A histidine, whose ring can both form hydrogen bonds and lie against other side chains, sits on a helix of ribosomal RNA small subunit methyltransferase D from Gammaproteobacteria. That helix and the neighbouring strands and loops form the target site, and the binder is a nanobody of 118 residues.

The target sequence is: MKRETCKHKSTAGIRIIGGSLKRSKIEVLNRVGLRPTPNRVRETLFNWLMPFIPGASILDCFAGSGALGLEALSRGAFTCTFVEQDPQIAKHIESNIERFELHTHANLLANDVFEIPDEVVIHADIIFADPPFHYGISQKFLTWVKDKVHQDSRLVIECGKHETLNLEGFEIIKELKTGIDSLHLLRPIS

The starting nanobody is: EVQLVESGGGVVQPGGSLRLSCAASGFTLSDYDMYWYRQAAGIERELIATILDNGRILYVDSVKGRFTISRDNSENTMYLQMNSLRAEDTGLYYCARFTLLPTVETYWGQGTLVTVSS

Here is the predicted structure of the unmutated complex.
């Protein structure tokens, strides 16, 4: 029996960059509006996070392709909870968890992030918040999360280039500005 | 079978102290995130304090400085030391065990009643 060969036009740009799953392909849904973090941005982010990743509990709040959470697990994070509201996207994240045999280190919540249990947030050491658009969601998330994080947590949040965030309760450790948005690494001010 | 049994509740005057206990059986308490909640009449349960499996602690602002969470791993028991009690601290106090894996689950005790009144 011969195998079918297929071209998958969306697969070439989504691979795990480092760690135990390096170069593994992340299978993603080909869908309008689902845009993974570029490889170069992801590499910079994980250089920032390197001191915090080993043994960490990860919360990927706007998981999308799951690239951030999967990269963290590959680099030695202990657990990752993926949050993704879209049921089709969520199913693809679950498929990748299974393919990489990560079911003892990862789970998925097919929920609106603002409706997940507070315990999920409190448990997290590193929180990713990369929402798909800029209409106040980044600020809503900061306001919602500030009373739910432990003192040693790290928050990675994206916002629009011209968006000014109220960082009450947090201080900026690192910042990366692109042509259209900003990425911030924050820690709580106890 | 996972069980959580709270004890140590009672009636106390304002400014007084109580120590609540949460005895765990069926699991090792230090392997899990453990929580204290309270519920006043007619109100949803509210988080008070947590001790994570790695020893990290969080208190809500309303109890910070007055309440202390701790655990004794040899007794498989978590504690809540409550000092400077106020009338608004009256309620049913629950401990809970939280787990993320394989699924998100919360296990609850039956609660212990704390009444702060003159």
């Amino acid at each position: 029996m011969k195998r079918e060969t297929c071209k998958h036009k969306s697969t070439a740009g989504i691979r795990i960059i480092g760690g135990s799953l390096k170069r593994s392909k992340i299978e993603v849904l080909n869908r309008v509006g689902l845009r993974p973090t570029p490889n170069r941005v992801r590499e910079t982010l994980f250089n920032w996070l390197m001191p915090f990743i080993p043994g960490a509990s990860i919360l990927d709040c706007f998981a999308g392709s799951g690239a951030l959470g999967l990269e963290a697990l590959s680099r030695g994070a202990f657990t990752c909870t993926f949050v993704e509201q879209d049921p089709q996207i969520a199913k693809h994240i679950e498929s990748n968890i299974e393919r990489f045999e990560l079911h003892t280190h990862a789970n998925l919540l097919a929920n609106d992030v603002f409706e997940i249990p507070d315990e999920v947030v409190i448990h997290a050491d590193i929180i990713f918040a990369d929402p798909p658009f800029h209409y106040g969601i980044s600020q809503k998330f900061l306001t919602w999360v500030k009373d739910k994080v432990h003192q040693d947590s790290r928050l990675v949040i994206e916002c629009g280039k011209h968006e000014t965030l109220n960082l009450e309760g947090f201080e900026i450790i690192k910042e990366l500005k692109t042509g259209i948005d900003s990425l911030h690494l924050l820690r709580p001010i106890s | 079978e996972v069980q959580l049994v709270e004890s140590g509740g009672g009636v106390v005057q304002p400014g007084g102290s109580l120590r609540l206990s949460c005895a765990a059986s069926g699991f090792t308490l230090s392997d899990y995130d453990m929580y204290w909640y309270r519920q006043a009449a007619g109100i949803e349960r509210e988080l008070i304090a947590t001790i994570l499996d790695n020893g990290r602690i969080l208190y809500v602002d309303s109890v910070k400085g007055r309440f202390t969470i701790s655990r004794d791993n040899s007794e498989n028991t978590m504690y809540l030391q409550m000092n400077s009690l106020r009338a608004e601290d009256t309620g049913l106090y629950y401990c809970a065990r939280f787990t993320l894996l394989p699924t998100v689950e919360t296990y609850w005790g039956q609660g212990t009643l704390v009444t702060v009144s003159s």

All structures and outcomes here are computed, so each verdict reflects a prediction and no measured affinity. Residues are numbered sequentially along each chain, without an antibody numbering scheme. Each mutant is made from the best design so far and compared with it.

## L101F in CDR3

Does L101F weaken or strengthen the nanobody's predicted grip on the target?

It strengthens it. The binder's leucine rests against target T79, H105, A106 and N107, and phenylalanine meets the same residues. Elsewhere, binder L58 gains contact with target V149, while binder V104 leaves target L109 and V120.

Since the partners at 101 are unchanged, the contacts alone do not explain the gain. A broad, flat ring may cover this patch of strands and loop more fully than leucine does. L101F is carried forward.

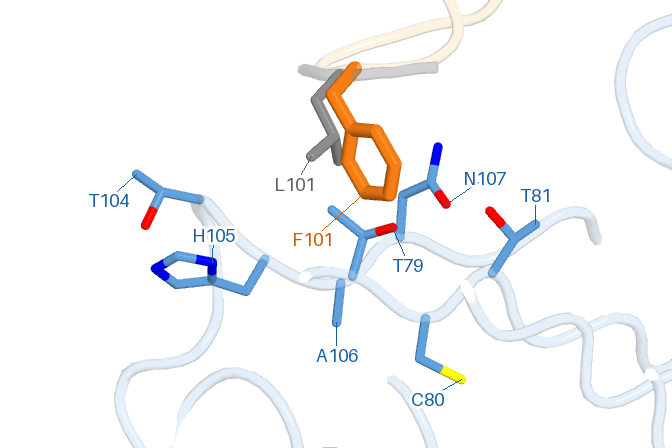
L101F is shown with the old side chain in gray, the new one in orange and target residues, including T79, H105, A106 and N107, in blue. Only one of the repeated predictions is pictured each time, with dashes for its possible hydrogen bonds; the text counts only contacts that most of the models share.

## F101I in CDR3

Does F101I improve recognition of the target?

No, predicted recognition worsens greatly. With phenylalanine the binder lies against target T79, H105, A106 and N107, but with isoleucine it cannot be placed reliably, so there are no new contacts to read.

Leucine has the same size and is accommodated here, which suggests that hydrophobicity is not enough. Isoleucine branches right beside the backbone and may fit the patch, or the binder's own loop, poorly. F101 stays.

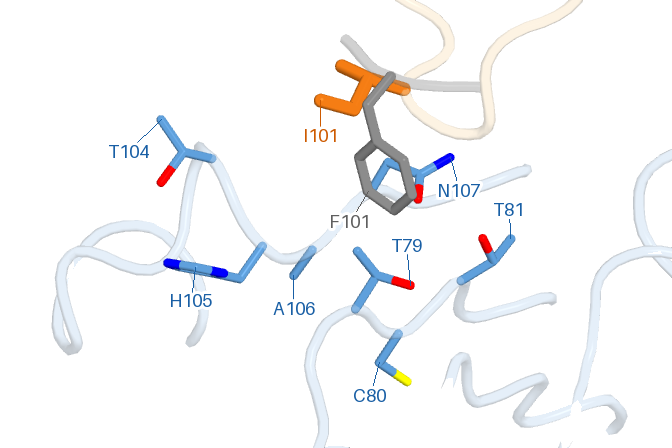
The F101I edit is seen with target T79 to T81 and T104 to N107.

## F98L in CDR3

Which word fits F98L: beneficial, detrimental or neutral?

Detrimental, and by a wide predicted margin. Binder F98 touches both E119 and V120 on the target helix, whereas leucine reaches only E119. Binder L52 and L58 also lose target H150 and V149 respectively, although binder V104 regains target L109.

The smaller side chain probably cannot span this part of the helix, and the scattered changes suggest that the nanobody settles differently as a result. The edit is dropped.

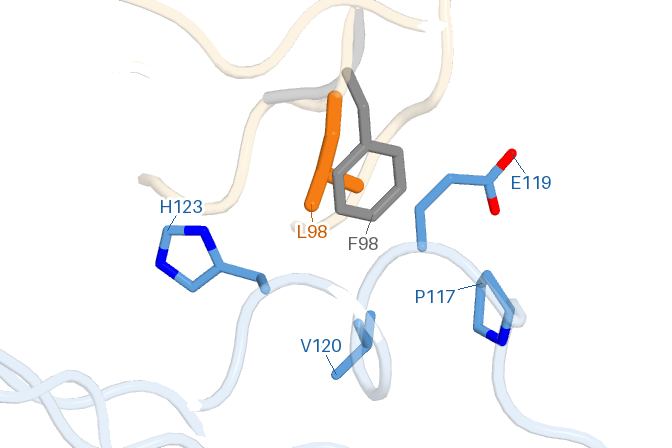
F98L appears beside target P117, E119, V120 and H123.

## Y35R in CDR1

With Y35R, is predicted binding increased, decreased or unchanged?

It is sharply decreased. In the best design so far, binder Y35 leans on target E119 and I122. The arginine mutant yields no dependable model of the complex.

A positive charge near a glutamate looks attractive, but a salt bridge needs suitable geometry as well as opposite charges. Tyrosine may supply a firm surface for target I122 and the carbon stem of E119 that flexible arginine cannot replace. Y35 is retained.

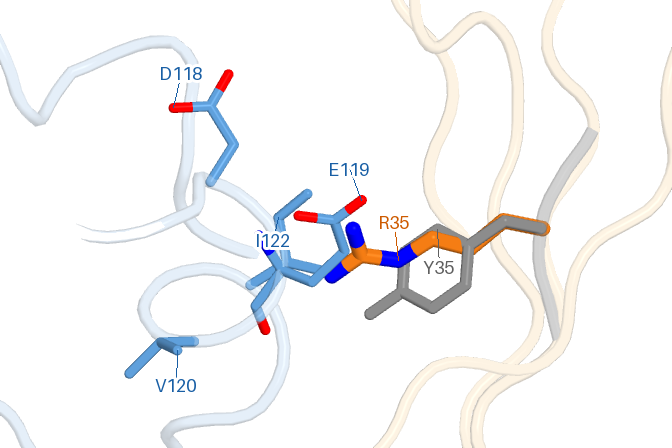
Y35R is shown near target D118, E119, V120 and I122, with the mutant laid onto the earlier design's pose.

## F101Y in CDR3

Is F101Y deleterious to binding, or not?

It is predicted to be deleterious. Phenylalanine contacts target T79, H105, A106 and N107, and of these tyrosine keeps only N107.

The only chemical difference is a hydroxyl at the tip of the ring. That group needs room and a hydrogen-bonding partner, and it may push the ring off the patch for lack of either. The best design so far keeps F101.

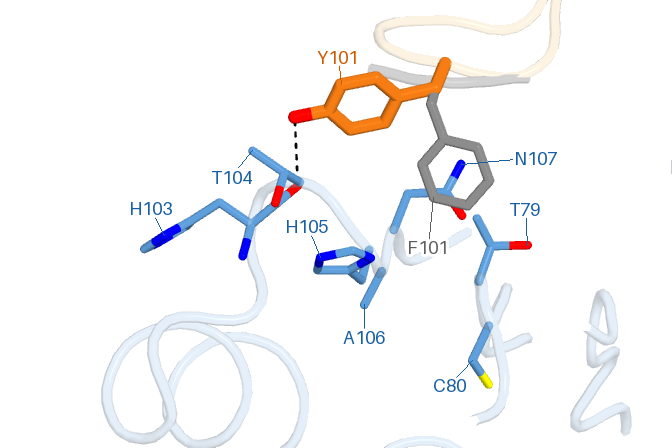
This view of F101Y includes target T79, H105, A106 and N107.

## D33I in CDR1

What is the expected binding outcome of D33I?

Binding is probably much diminished. Binder D33 forms a hydrogen bond with target H123, the histidine on the helix, and also sits against it. With isoleucine, the nanobody's position on the target becomes uncertain.

An isoleucine side chain cannot make that hydrogen bond, so the likely cost is the loss of a polar partner for the histidine, perhaps compounded by awkward bulk. D33 remains.

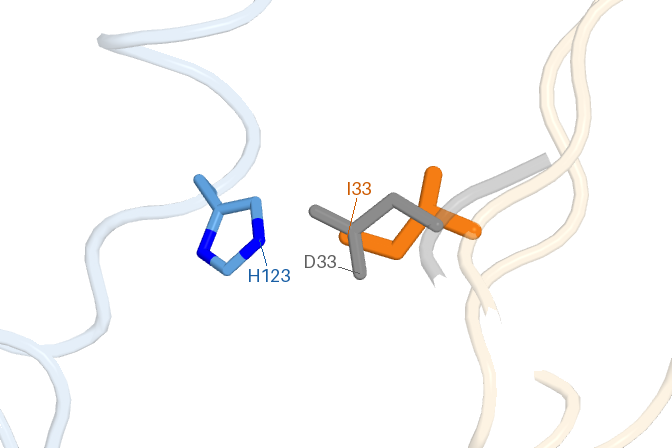
D33I is drawn with target H123.

## D53R in CDR2

Does D53R loosen or tighten the modelled hold on the target?

Neither, the hold is essentially unchanged. Binder D53 only grazes target H123, and the longer arginine lies against target F78 instead.

Reversing a charge with so little effect suggests a position at the rim of the interface, where a new contact need not add anything. The edit is not carried forward.

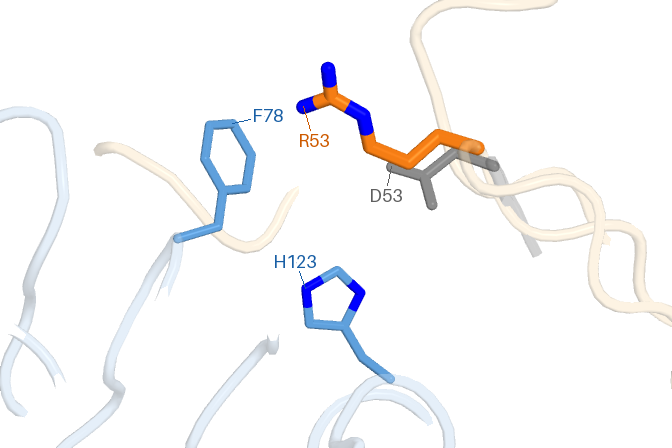
D53R is pictured with target F78 and H123.

## D33S in CDR1

Does D33S confer better recognition of the target?

No, recognition is predicted to worsen. Aspartate's hydrogen bond to target H123 disappears, and serine hardly reaches the histidine. Binder L47 picks up target I122, while binder L58 loses target V149.

Serine is polar, but it is shorter and uncharged. It does less harm than isoleucine, yet both results suggest that aspartate's reach and hydrogen bond matter here. D33 is kept.

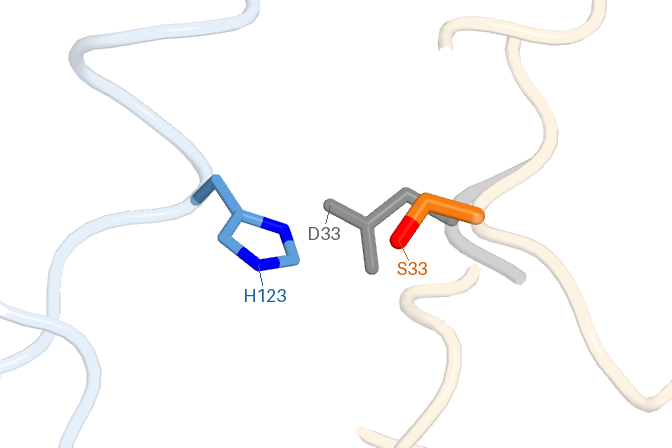
The close-up shows D33S and target H123.

## T99V in CDR3

Is T99V best called beneficial, detrimental or neutral?

Beneficial, according to the prediction. Neither threonine nor valine at binder position 99 makes lasting contact with the target, and the only change elsewhere is that binder Y35 loses target I122.

The contacts do not explain this gain. Valine has nearly the shape of threonine, with a methyl in place of the hydroxyl, and might better support the loop between binder F98 and L100, but that is conjecture. T99V joins L101F in the best design so far.

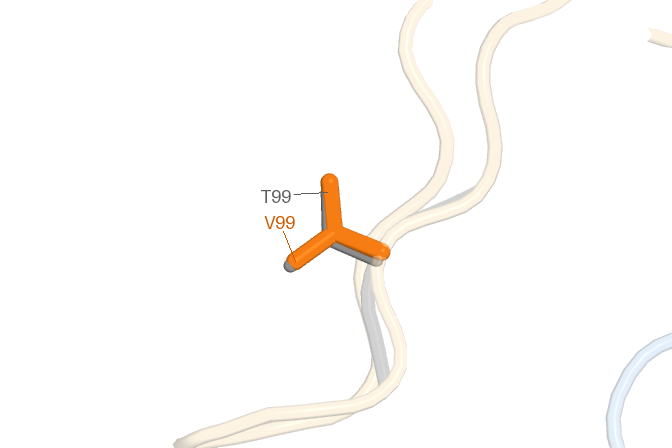
T99V is shown with no target residue close enough to be drawn.

## F98R in CDR3

Does F98R leave binding increased, decreased or unchanged?

Computed binding is greatly decreased. The phenylalanine ring lies across target E119 and V120, while the arginine mutant has no trustworthy placement on the target.

As at binder position 35, being near target E119 does not make arginine a substitute for a ring. Its charged end is probably ill suited to the nonpolar target V120. F98 stays.

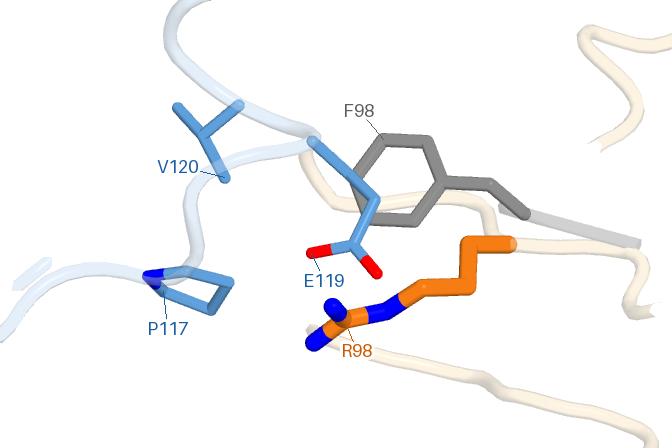
F98R is shown by target P117, E119 and V120, with the mutant superimposed on the earlier design's pose.

## T106L in CDR3

Is T106L deleterious to binding, or not?

It is not; the prediction makes it advantageous. Binder T106 merely brushes target E119, whereas leucine settles against it. Binder F98 also gains contact with target H123. Meanwhile, binder R56 loses its salt bridge to target D125, and binder L58 parts from target V149.

Leucine's longer nonpolar side chain plausibly covers the glutamate's carbon stem, and a closer fit along the helix seems to outweigh the losses. T106L is carried forward with L101F and T99V.

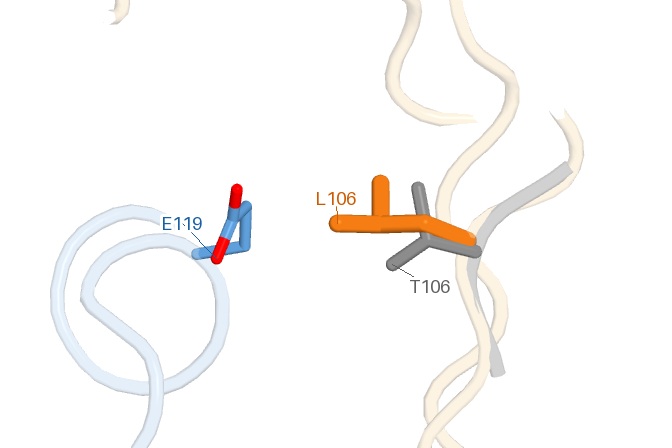
T106L appears next to target E119.

## F98K in CDR3

What binding outcome is expected of F98K?

Probably far weaker binding. Binder F98 now touches target E119, V120 and H123, and with lysine in its place no reliable complex emerges.

Lysine has a hydrocarbon stem, but it is narrow, flexible and charged at the tip. Together with the arginine and leucine results, this points to a need for a broad nonpolar surface. The edit is set aside.

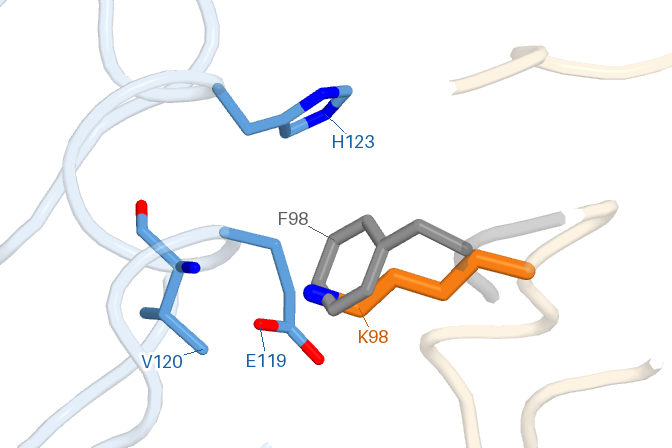
F98K is drawn with target E119, V120 and H123.

## R56Y in CDR2

Is the predicted grip weaker or stronger with R56Y?

Neither, it stays about the same. Binder R56 rests on target H150 and D152 and forms a salt bridge with D152. Tyrosine rests on the same residues and offers D152 a hydrogen bond instead.

A large side chain with a hydrogen-bond donor appears sufficient here, with or without a positive charge. As there is no clear gain, R56 remains.

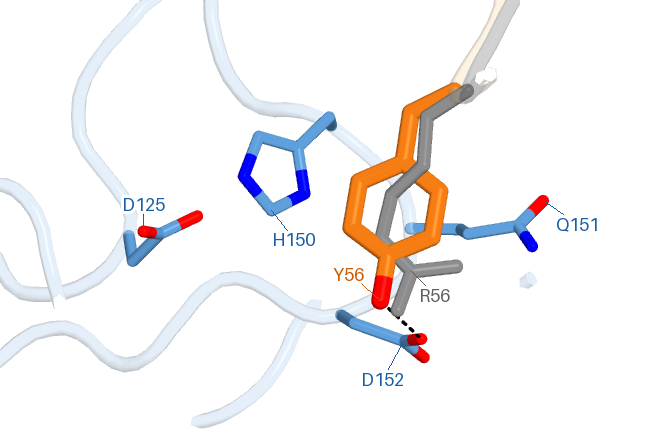
R56Y is seen among target D125, H150, Q151 and D152.

## F98L alongside V99 and L106

With T99V and T106L in place, is F98L beneficial, detrimental or neutral?

It is again predicted to be strongly detrimental. Phenylalanine spans target E119, V120 and H123, but leucine holds only E119. Binder L100 also loses target V120, and the return of the salt bridge between binder R56 and target D125 does not compensate.

The newer CDR3 edits apparently do not relieve the need for a ring against the helix. F98 is retained.

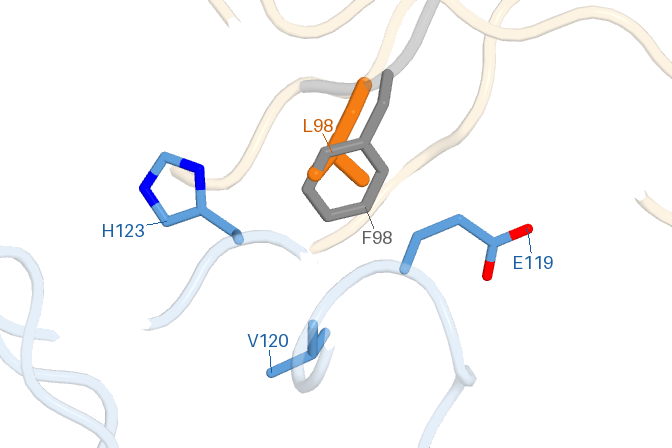
This view of F98L includes target E119, V120 and H123.

## T103R in CDR3

Is binding after T103R increased, decreased or unchanged?

It is essentially unchanged in the prediction. Neither threonine nor arginine at binder position 103 engages the target consistently, although binder V104 loses its contact with target L109.

The side chain may point toward solvent, where extra length and charge are easily tolerated. The edit is not adopted.

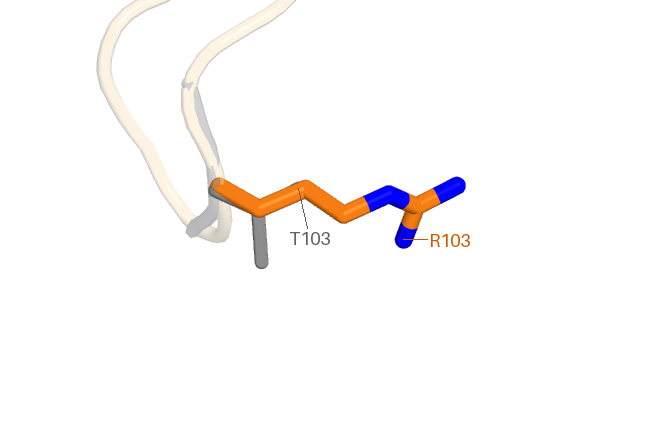
T103R is pictured without target residues, none being near enough to draw.

## What the target wants

The best design overall carries T99V, L101F and T106L. Its predicted binding is far better than that of the starting nanobody, and its interface is modelled with confidence.

Its sequence is: EVQLVESGGGVVQPGGSLRLSCAASGFTLSDYDMYWYRQAAGIERELIATILDNGRILYVDSVKGRFTISRDNSENTMYLQMNSLRAEDTGLYYCARFVLFPTVELYWGQGTLVTVSS

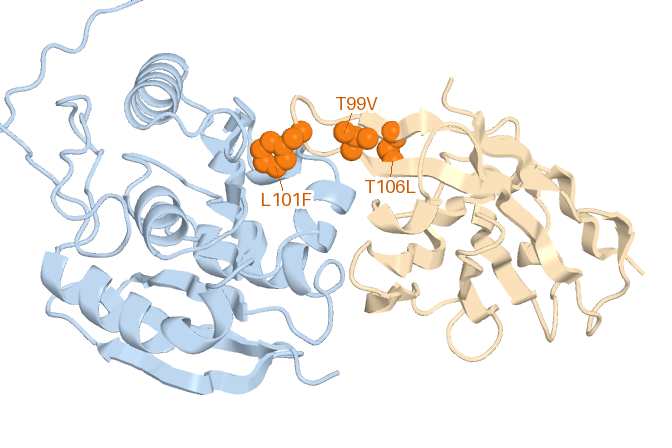
The whole final complex has the target in pale blue, the binder in pale orange and the side chains that differ from the start as orange spheres.

The predictions favor a binder that covers the target helix with aromatic and nonpolar side chains. Binder F98 spans target E119, V120 and H123, while binder Y35 and L106 lie against E119. Specific polar contacts accompany this packing, notably the hydrogen bond from binder D33 to target H123. Binder Y37 also hydrogen-bonds to target E119, and the backbone of binder L100 to target N107, though no mutant tests either position.

On the target patch formed by T79, H105, A106 and N107, the favored residue at binder position 101 is phenylalanine, ahead of leucine and tyrosine and far ahead of isoleucine. Valine is preferred to threonine at binder position 99, for reasons the contacts do not reveal. There is more freedom at binder position 56, where arginine and tyrosine serve target H150 and D152 about equally, and at binder positions 53 and 103, which accept arginine without benefit.

The predictions argue against shrinking the binder's F98, replacing its D33 with a side chain that cannot keep the hydrogen bond, or trading its rings at 35 and 98 for positive charges merely because a target glutamate is close by.